Designing a minibinder against an Acidithiobacillus nucleotidyltransferase

How can one small protein satisfy an acidic loop, an exposed strand edge and a helix that mixes greasy and polar side chains? That is the problem posed by this site on a putative nucleotidyltransferase from Acidithiobacillus. All structures and binding outcomes here are predictions from modeled complexes, not measurements.

The target sequence: MSTATEVVLQKMKADRLAVCRQLSEDYLQIAREKLLPSLIDLFDPDTIWVFGSVARRTATEDSDIDLLIVSGPGLDGVPWLKRQQMAMEAVTQTGMPFGCDIIVWTESEWKKEMRGCNGIQRECLRNNEVIYER

The starting 94-residue minibinder: GRSEKPLIVVIKIGEEEVEEVRRKLRKVRRKFGFQLANAAKKDGDKMIFQIYIRGYTEEMKKDLRKVFEEILEKYELSEEDREKVEKAIRELKS

The predicted pose of the binder on its target:
């Protein structure tokens, strides 16, 4: 295999990675501009995290943005499915050009899940972007 | 025009099945541009998977319906969840 062939393949990979980084940055900017106001108003959150491919800067055109909302105490009495529906309603009304995978935990649920060391917590600890903090 | 009411489906399926459905829904969304949100939460050896679709047009209904028909055909569902998917399919018929 020729050295010239290897150089072309490496450039194609680098170009693709740059596209993924830019797309991920675009997703983050859109989330900050279009999602945060509604989510802050609805959830009075402690934090909002982005994780997954967008946080890793590997998003593609097929990627969702992965969001985790740690909701404020006013939501402690609202069941998980209802909190999820509230988030999904807000997000789908914004006209986002991409899909969203949304998790809304109360603070106590967040603390419990952090102790459990499951896959979502591990991903959040390893590769995340906090886009809102109280 | 575009739908004003969201299509909401909540079912219990396996983790790999969730990822398969997510991938199929994203392909339809990319083709047509409707609003999609979803979430999954572990519940024992399966996932509670919630799908929320807004702003789909009549043109999109066939492709969306195919995704849900495949769920009925390929995945193990409780009777309650089967009815939820069947209702979504009826909503998506012209």
């Amino acid at each position: 295999m020729s050295t010239a062939t290897e150089v072309v393949l490496q450039k194609m990979k680098a170009d693709r990675l740059a596209v993924c980084r830019q797309l991920s940055e675009d997703y983050l900017q859109i989330a900050r501009e279009k999602l945060l106001p509604s989510l802050i108003d609805l959830f009075d959150p402690d934090t909002i995290w982005v994780f997954g491919s967008v946080a890793r800067r590997t998003a593609t055109e097929d990627s969702d943005i992965d969001l985790l909302i740690v909701s404020g105490p006013g939501l402690d009495g609202v069941p998980w499915l209802k909190r999820q529906q509230m988030a999904m309603e807000a997000v789908t009304q914004t006209g986002m050009p991409f899909g969203c995978d949304i998790i809304v935990w109360t603070e106590s649920e967040w603390k419990k899940e952090m102790r459990g060391c499951n896959g979502i917590q591990r991903e959040c600890l390893r590769n995340n972007e906090v886009i809102y903090e109280r | 025009g575009r739908s004003e009411k969201p299509l909401i489906v909540v079912i219990k399926i396996g983790e790999e099945e969730v990822e398969e459905v997510r991938r199929k829904l994203r392909k339809v969304r990319r083709k047509f541009g409707f609003q999609l949100a979803n979430a999954a939460k572990k519940d024992g050896d399966k996932m509670i998977f919630q799908i929320y679709i807004r702003g789909y047009t009549e043109e999109m209904k066939k492709d969306l319906r195919k995704v849900f028909e495949e769920i009925l055909e390929k995945y193990e569902l409780s009777e309650e969840d089967r009815e939820k998917v069947e209702k979504a399919i009826r909503e998506l018929k012209s």

The binder's first helix faces the target's loops, including acidic D62 and D64. Its second strand pairs with the target's C100 and I102, and its third lies against the target helix spanning W80 to Q93. Each round mutates the parent sequence, the best design so far, and is judged against it.

Does L36A/R54N improve predicted binding? No, it declines. On the binder's third strand, R54 forms a salt bridge with the target's E89 and a hydrogen bond to T92, whereas the shorter, neutral asparagine only grazes T92. Position 36, on the second strand, also loses its backbone hydrogen bond to the target's C100. Either loss could matter.

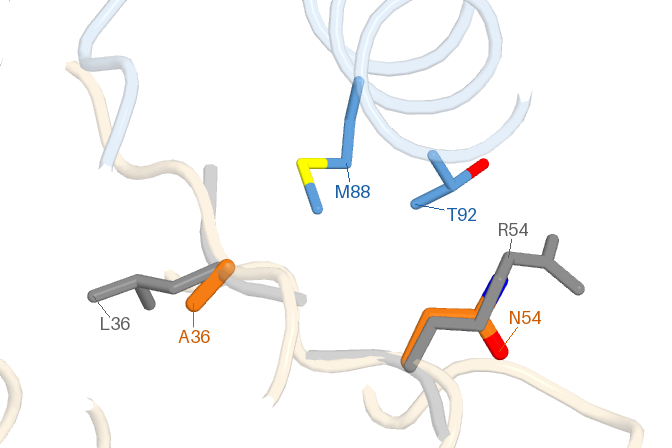
L36A/R54N near the target's M88 and T92, with old side chains gray, new ones orange and target residues blue. The close-ups each come from a single predicted structure, whose polar contacts are dashed; the text goes by what most predictions agree on, which may be fewer bonds.

Is A37N/Y52I likely to strengthen binding? No, it is predicted to weaken it greatly, and no reliable pose emerges. The binder's A37 and Y52, on neighboring strands, both rest against the target's M88. A larger, polar asparagine may fit poorly there, but the mutations cannot be separated.

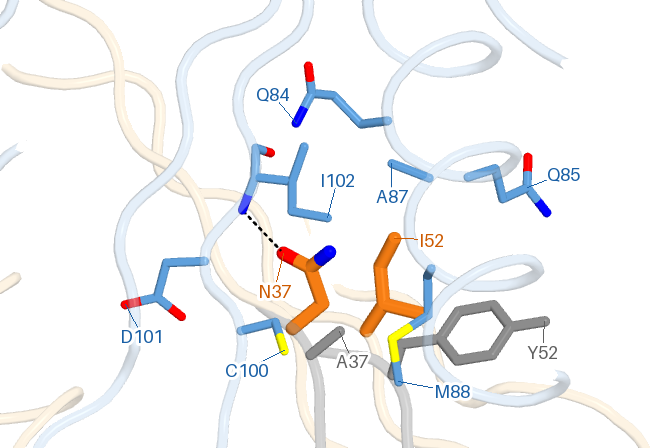
A37N/Y52I with the target's Q84, M88 and C100 to I102.

Would R26I/K41R leave the modeled binder better off or worse? Neither. On the first helix, isoleucine gives up R26's salt bridge to the target's D64 but packs against D62 and D64. On the second strand, R41 stays on the target's W80 and gains a salt bridge to E109, perhaps offset by the positive R83 nearby.

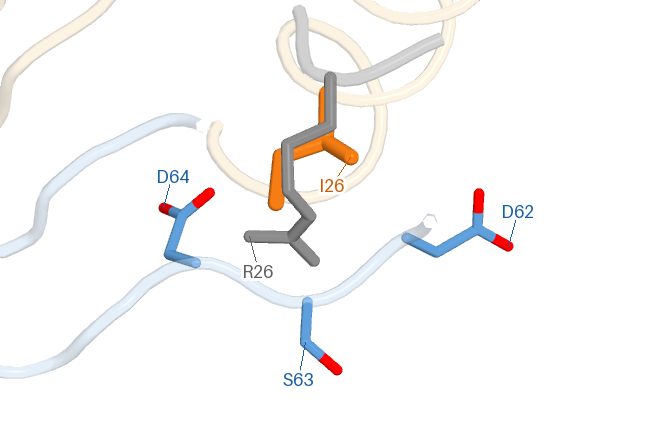
R26I beside the target's D62, S63 and D64.

Does R22M/L36Q weaken predicted binding? No, it looks unaffected. The binder's first helix loses R22's salt bridge to the target's D101, and position 36 loosens from C100. A new salt bridge from the binder's R29 to the target's D64 may compensate. Since position 36 loosens without apparent harm here, R54N becomes the likelier culprit in the first round.

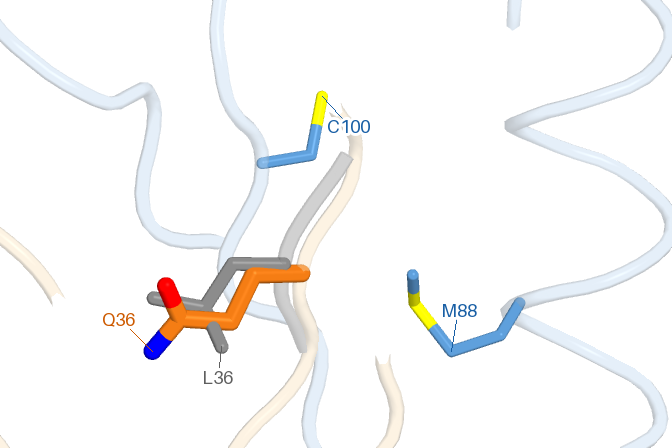
L36Q with the target's M88 and C100.

With Q35P/N38T, would the binder be expected to hold on more firmly? No, about as firmly as before. Both sit on the second strand. Proline keeps Q35's contact with the target's T92 but not its hydrogen bond to M96. Threonine drops N38's bond to the target's D64 while preserving the backbone pairing with C100 and I102, which may matter more.

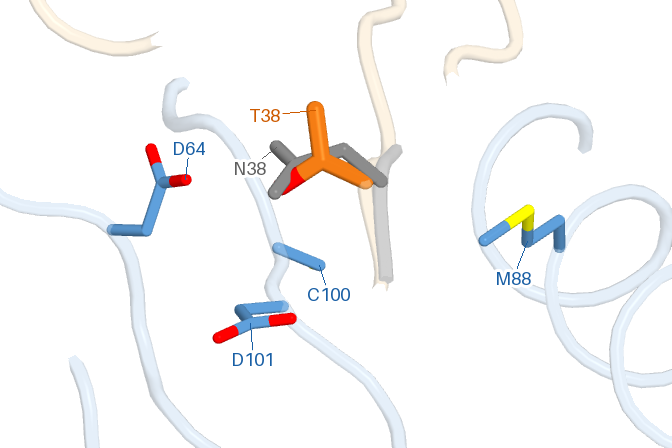
N38T among the target's D64, M88, C100 and D101.

Does P6R/A39E improve on the parent sequence? No, predicted binding falls sharply, with no dependable pose. The binder's P6, in a loop, only brushes the target's E89. A39, on the second strand, lies close to the target's Q84, M88, D101 and I102, where a long, negative glutamate plausibly meets crowding and repulsion.

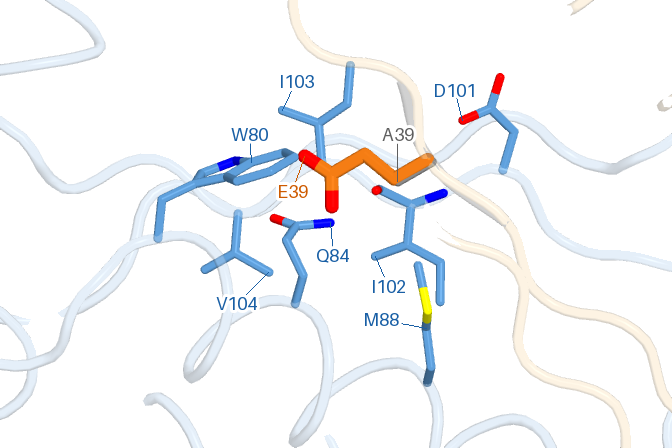
A39E near the target's Q84, M88, D101 and I102.

Is N38S/A39S likely to strengthen binding? Yes, and the predicted gain is large. S38 keeps the strand pairing and trades a hydrogen bond to the target's D64 for one to D101. Where alanine made only light contact, S39 packs against the target's Q84 and M88 and hydrogen-bonds to Q84 and the I102 backbone. Small hydroxyl side chains seem to suit this tight, polar space. This becomes the parent sequence.

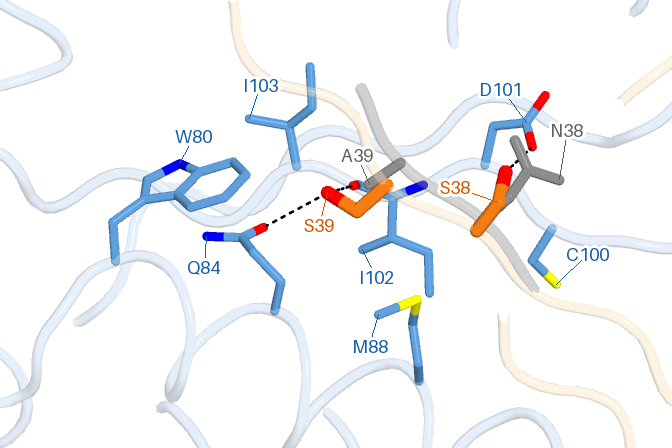
N38S/A39S with the target's Q84, M88, D101 and I102.

Would L36V/S39A tighten or loosen the predicted grip on the target? It loosens it markedly. V36 retains the backbone bond to the target's C100, but A39 loses the hydrogen bonds to Q84 and I102. That points to the serine hydroxyl, although valine may contribute.

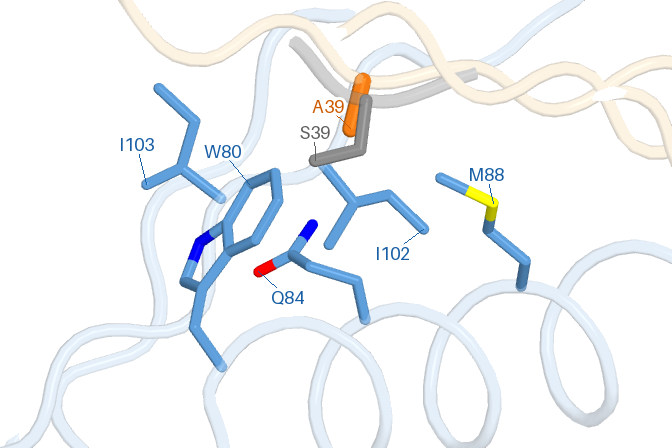
S39A beside the target's Q84, M88 and I102.

Does R26K/R30Q weaken predicted binding? Yes, severely, leaving no trustworthy pose. In the parent sequence, these first-helix arginines meet the target's acidic loop, R26 at D62 and D64, and R30 at E61. Lysine keeps the charge while glutamine removes it, which makes R30Q the more natural suspect.

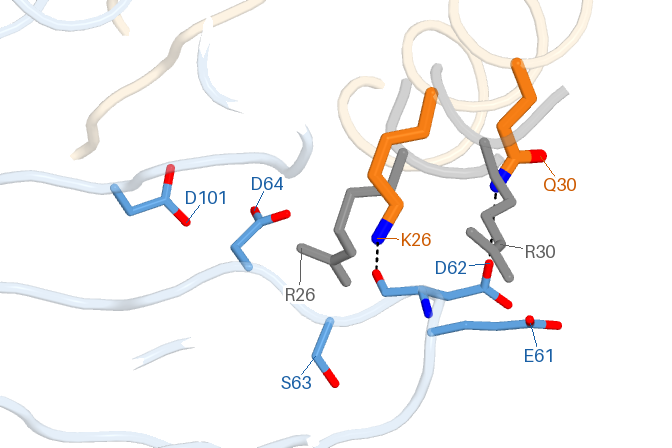
R26K/R30Q facing the target's E61 to D64 and D101.

Would S39T/R54H give a firmer modeled grip? No, a far weaker one. T39 touches the target's W80 and Q84 but makes neither of serine's hydrogen bonds, perhaps because its extra methyl misplaces the hydroxyl. H54 still touches the target's T92, without arginine's hydrogen bond there or its salt bridge to E89.

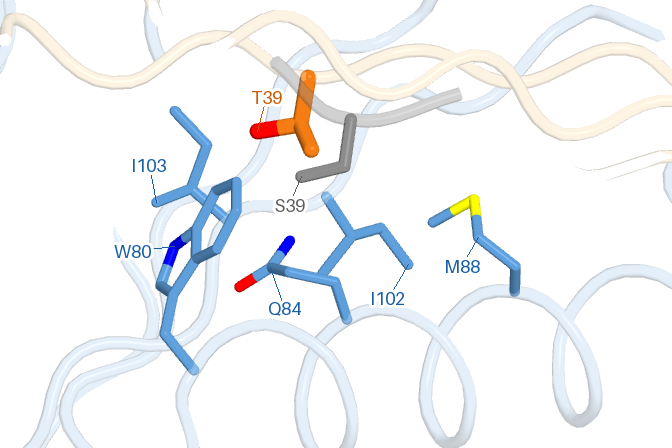
S39T near the target's W80, Q84, M88 and I102.

Does R26D/A37G improve predicted binding? No, it declines. Aspartate puts a negative charge beside the target's D64, replacing attraction with likely repulsion. Glycine removes the methyl group that rested on the target's M88, and it generally makes strands less stable.

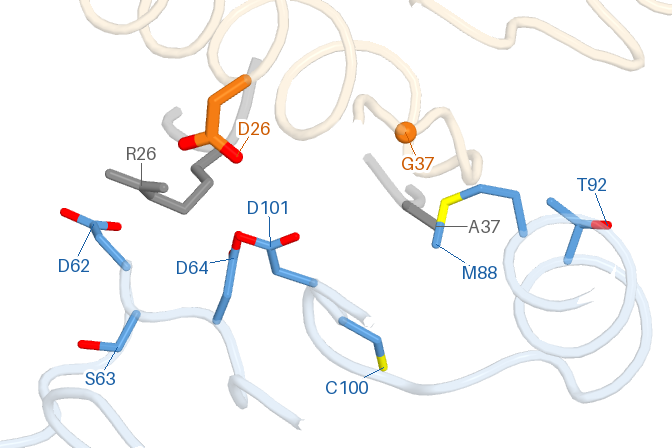
R26D/A37G with the target's D62, D64 and M88.

Is S39T/K41E likely to strengthen binding? No, it is expected to weaken it substantially. This time T39 keeps the bond to the target's I102 backbone, but it again misses the one to Q84. E41 still lies against the target's W80, though its reversed charge may also cost something.

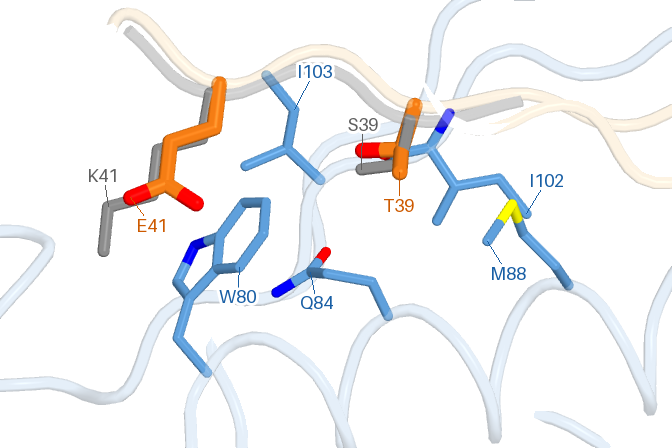
S39T/K41E beside the target's W80, Q84 and I102.

Would the modeled binder fare better or worse with R30Y/R54A? Far worse, with no convincing pose. The parent sequence has R30 against the target's E61 and R54 against E89, T92 and Q93. Both mutations remove a positive charge from an acidic neighborhood, so the damage may be shared.

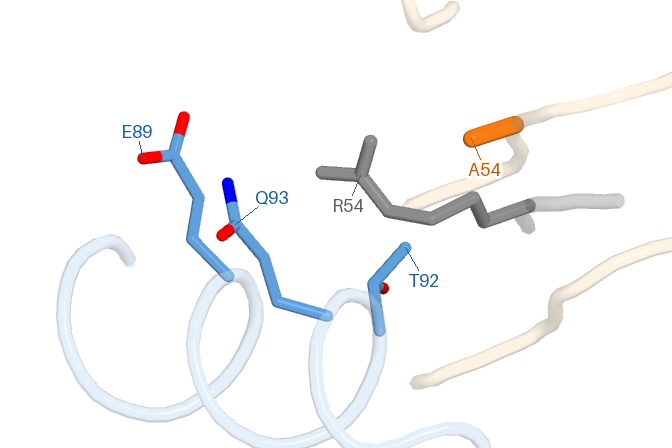
R54A near the target's E89, T92 and Q93.

Does R29E/S38T weaken predicted binding? Yes, greatly. From the first helix, R29 hydrogen-bonds to the target's P97 backbone and packs against F98, while glutamate makes no lasting contact. T38 loses the strand pairing. Threonine preserved that pairing in an earlier background, so the charge reversal may be disturbing the wider interface.

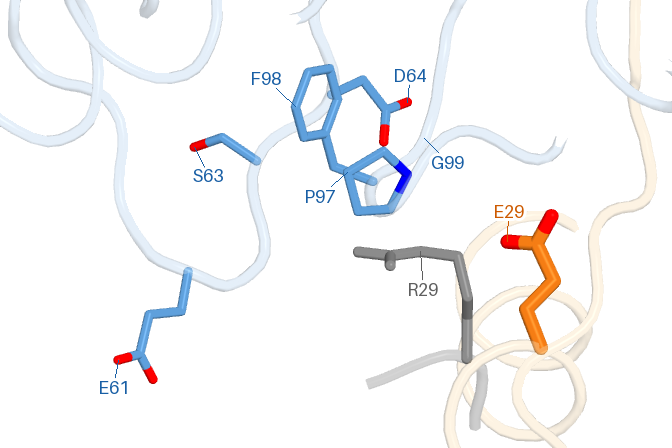
R29E with the target's D64, P97, F98 and G99.

With K5I/Y52L, would the binder be expected to hold on more firmly? Yes, more firmly. Position 5, in a loop, has no stable target contact before or after. Y52 lies against the target's Q85, M88 and E89, while leucine covers M88, E89 and T92. A compact hydrophobic side chain may fit this helix better, even though the binder's R54 loses its salt bridge to E89. Both mutations join the parent sequence.

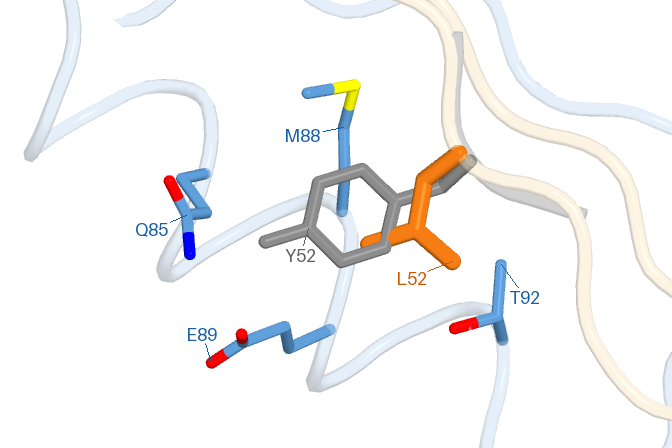
Y52L against the target's Q85, M88, E89 and T92.

Does D63E/E70D improve predicted binding? No, it is on a par. Both mutations preserve charge on the binder's second helix, and neither position engages the target before or after.

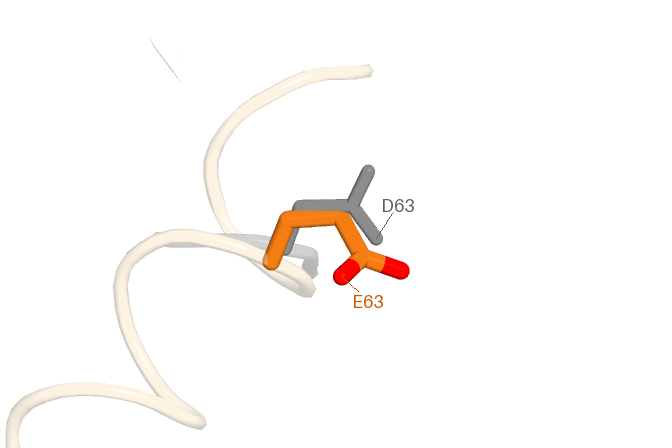
D63E on the binder, with no target residue close enough to draw.

Is R29L/L36R likely to strengthen binding? No, it is predicted to weaken it considerably. R36 keeps its backbone bond to the target's C100 and adds a salt bridge to D64. Leucine, however, abandons R29's contacts with the target's P97, F98 and G99, a loss the new bridge apparently cannot repay.

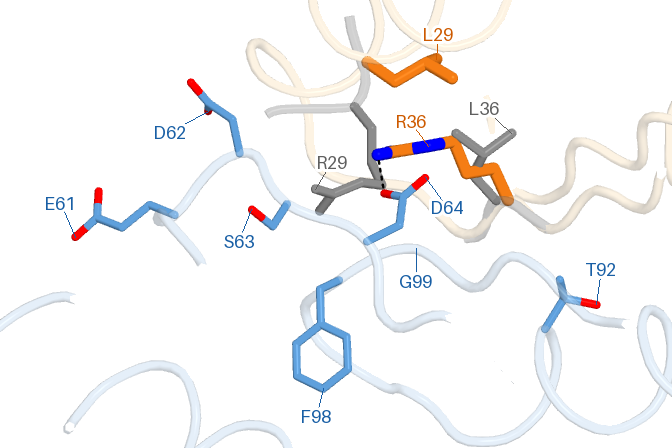
R29L/L36R with the target's D64, F98 and G99.

The best design overall carries K5I/N38S/A39S/Y52L. It is predicted to bind far better than the starting design, with a confidently modeled interface.

Its sequence: GRSEIPLIVVIKIGEEEVEEVRRKLRKVRRKFGFQLASSAKKDGDKMIFQILIRGYTEEMKKDLRKVFEEILEKYELSEEDREKVEKAIRELKS

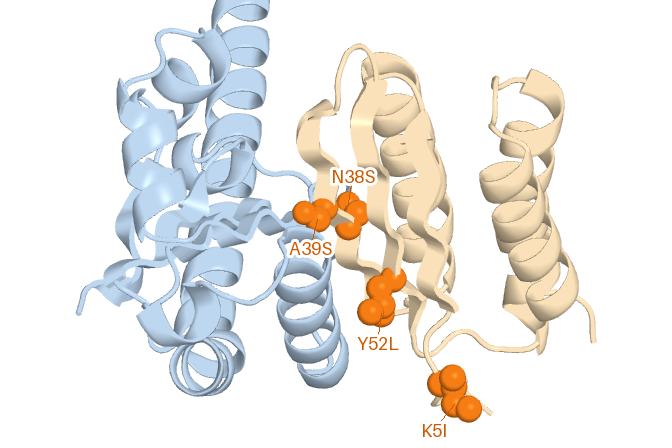
The final complex, with the target pale blue, the binder pale orange and the changed side chains as orange spheres.

What does this target want? The predictions favor a binder strand paired with the target's C100 and I102, carrying alanine at 37 against M88 and serines at 38 and 39 to hydrogen-bond with D101 and Q84. They favor leucine at 52 on the target's helix, and arginines at 29, 30 and 54, facing the target's P97 loop, acidic loop and T92 respectively. Binder positions 22, 26, 35 and 41 look more forgiving.

The predictions argue against acidic side chains at 26 or 29, side chains larger than serine at 39, and replacing those three arginines. Because the mutations come in pairs, each single-position preference remains an inference.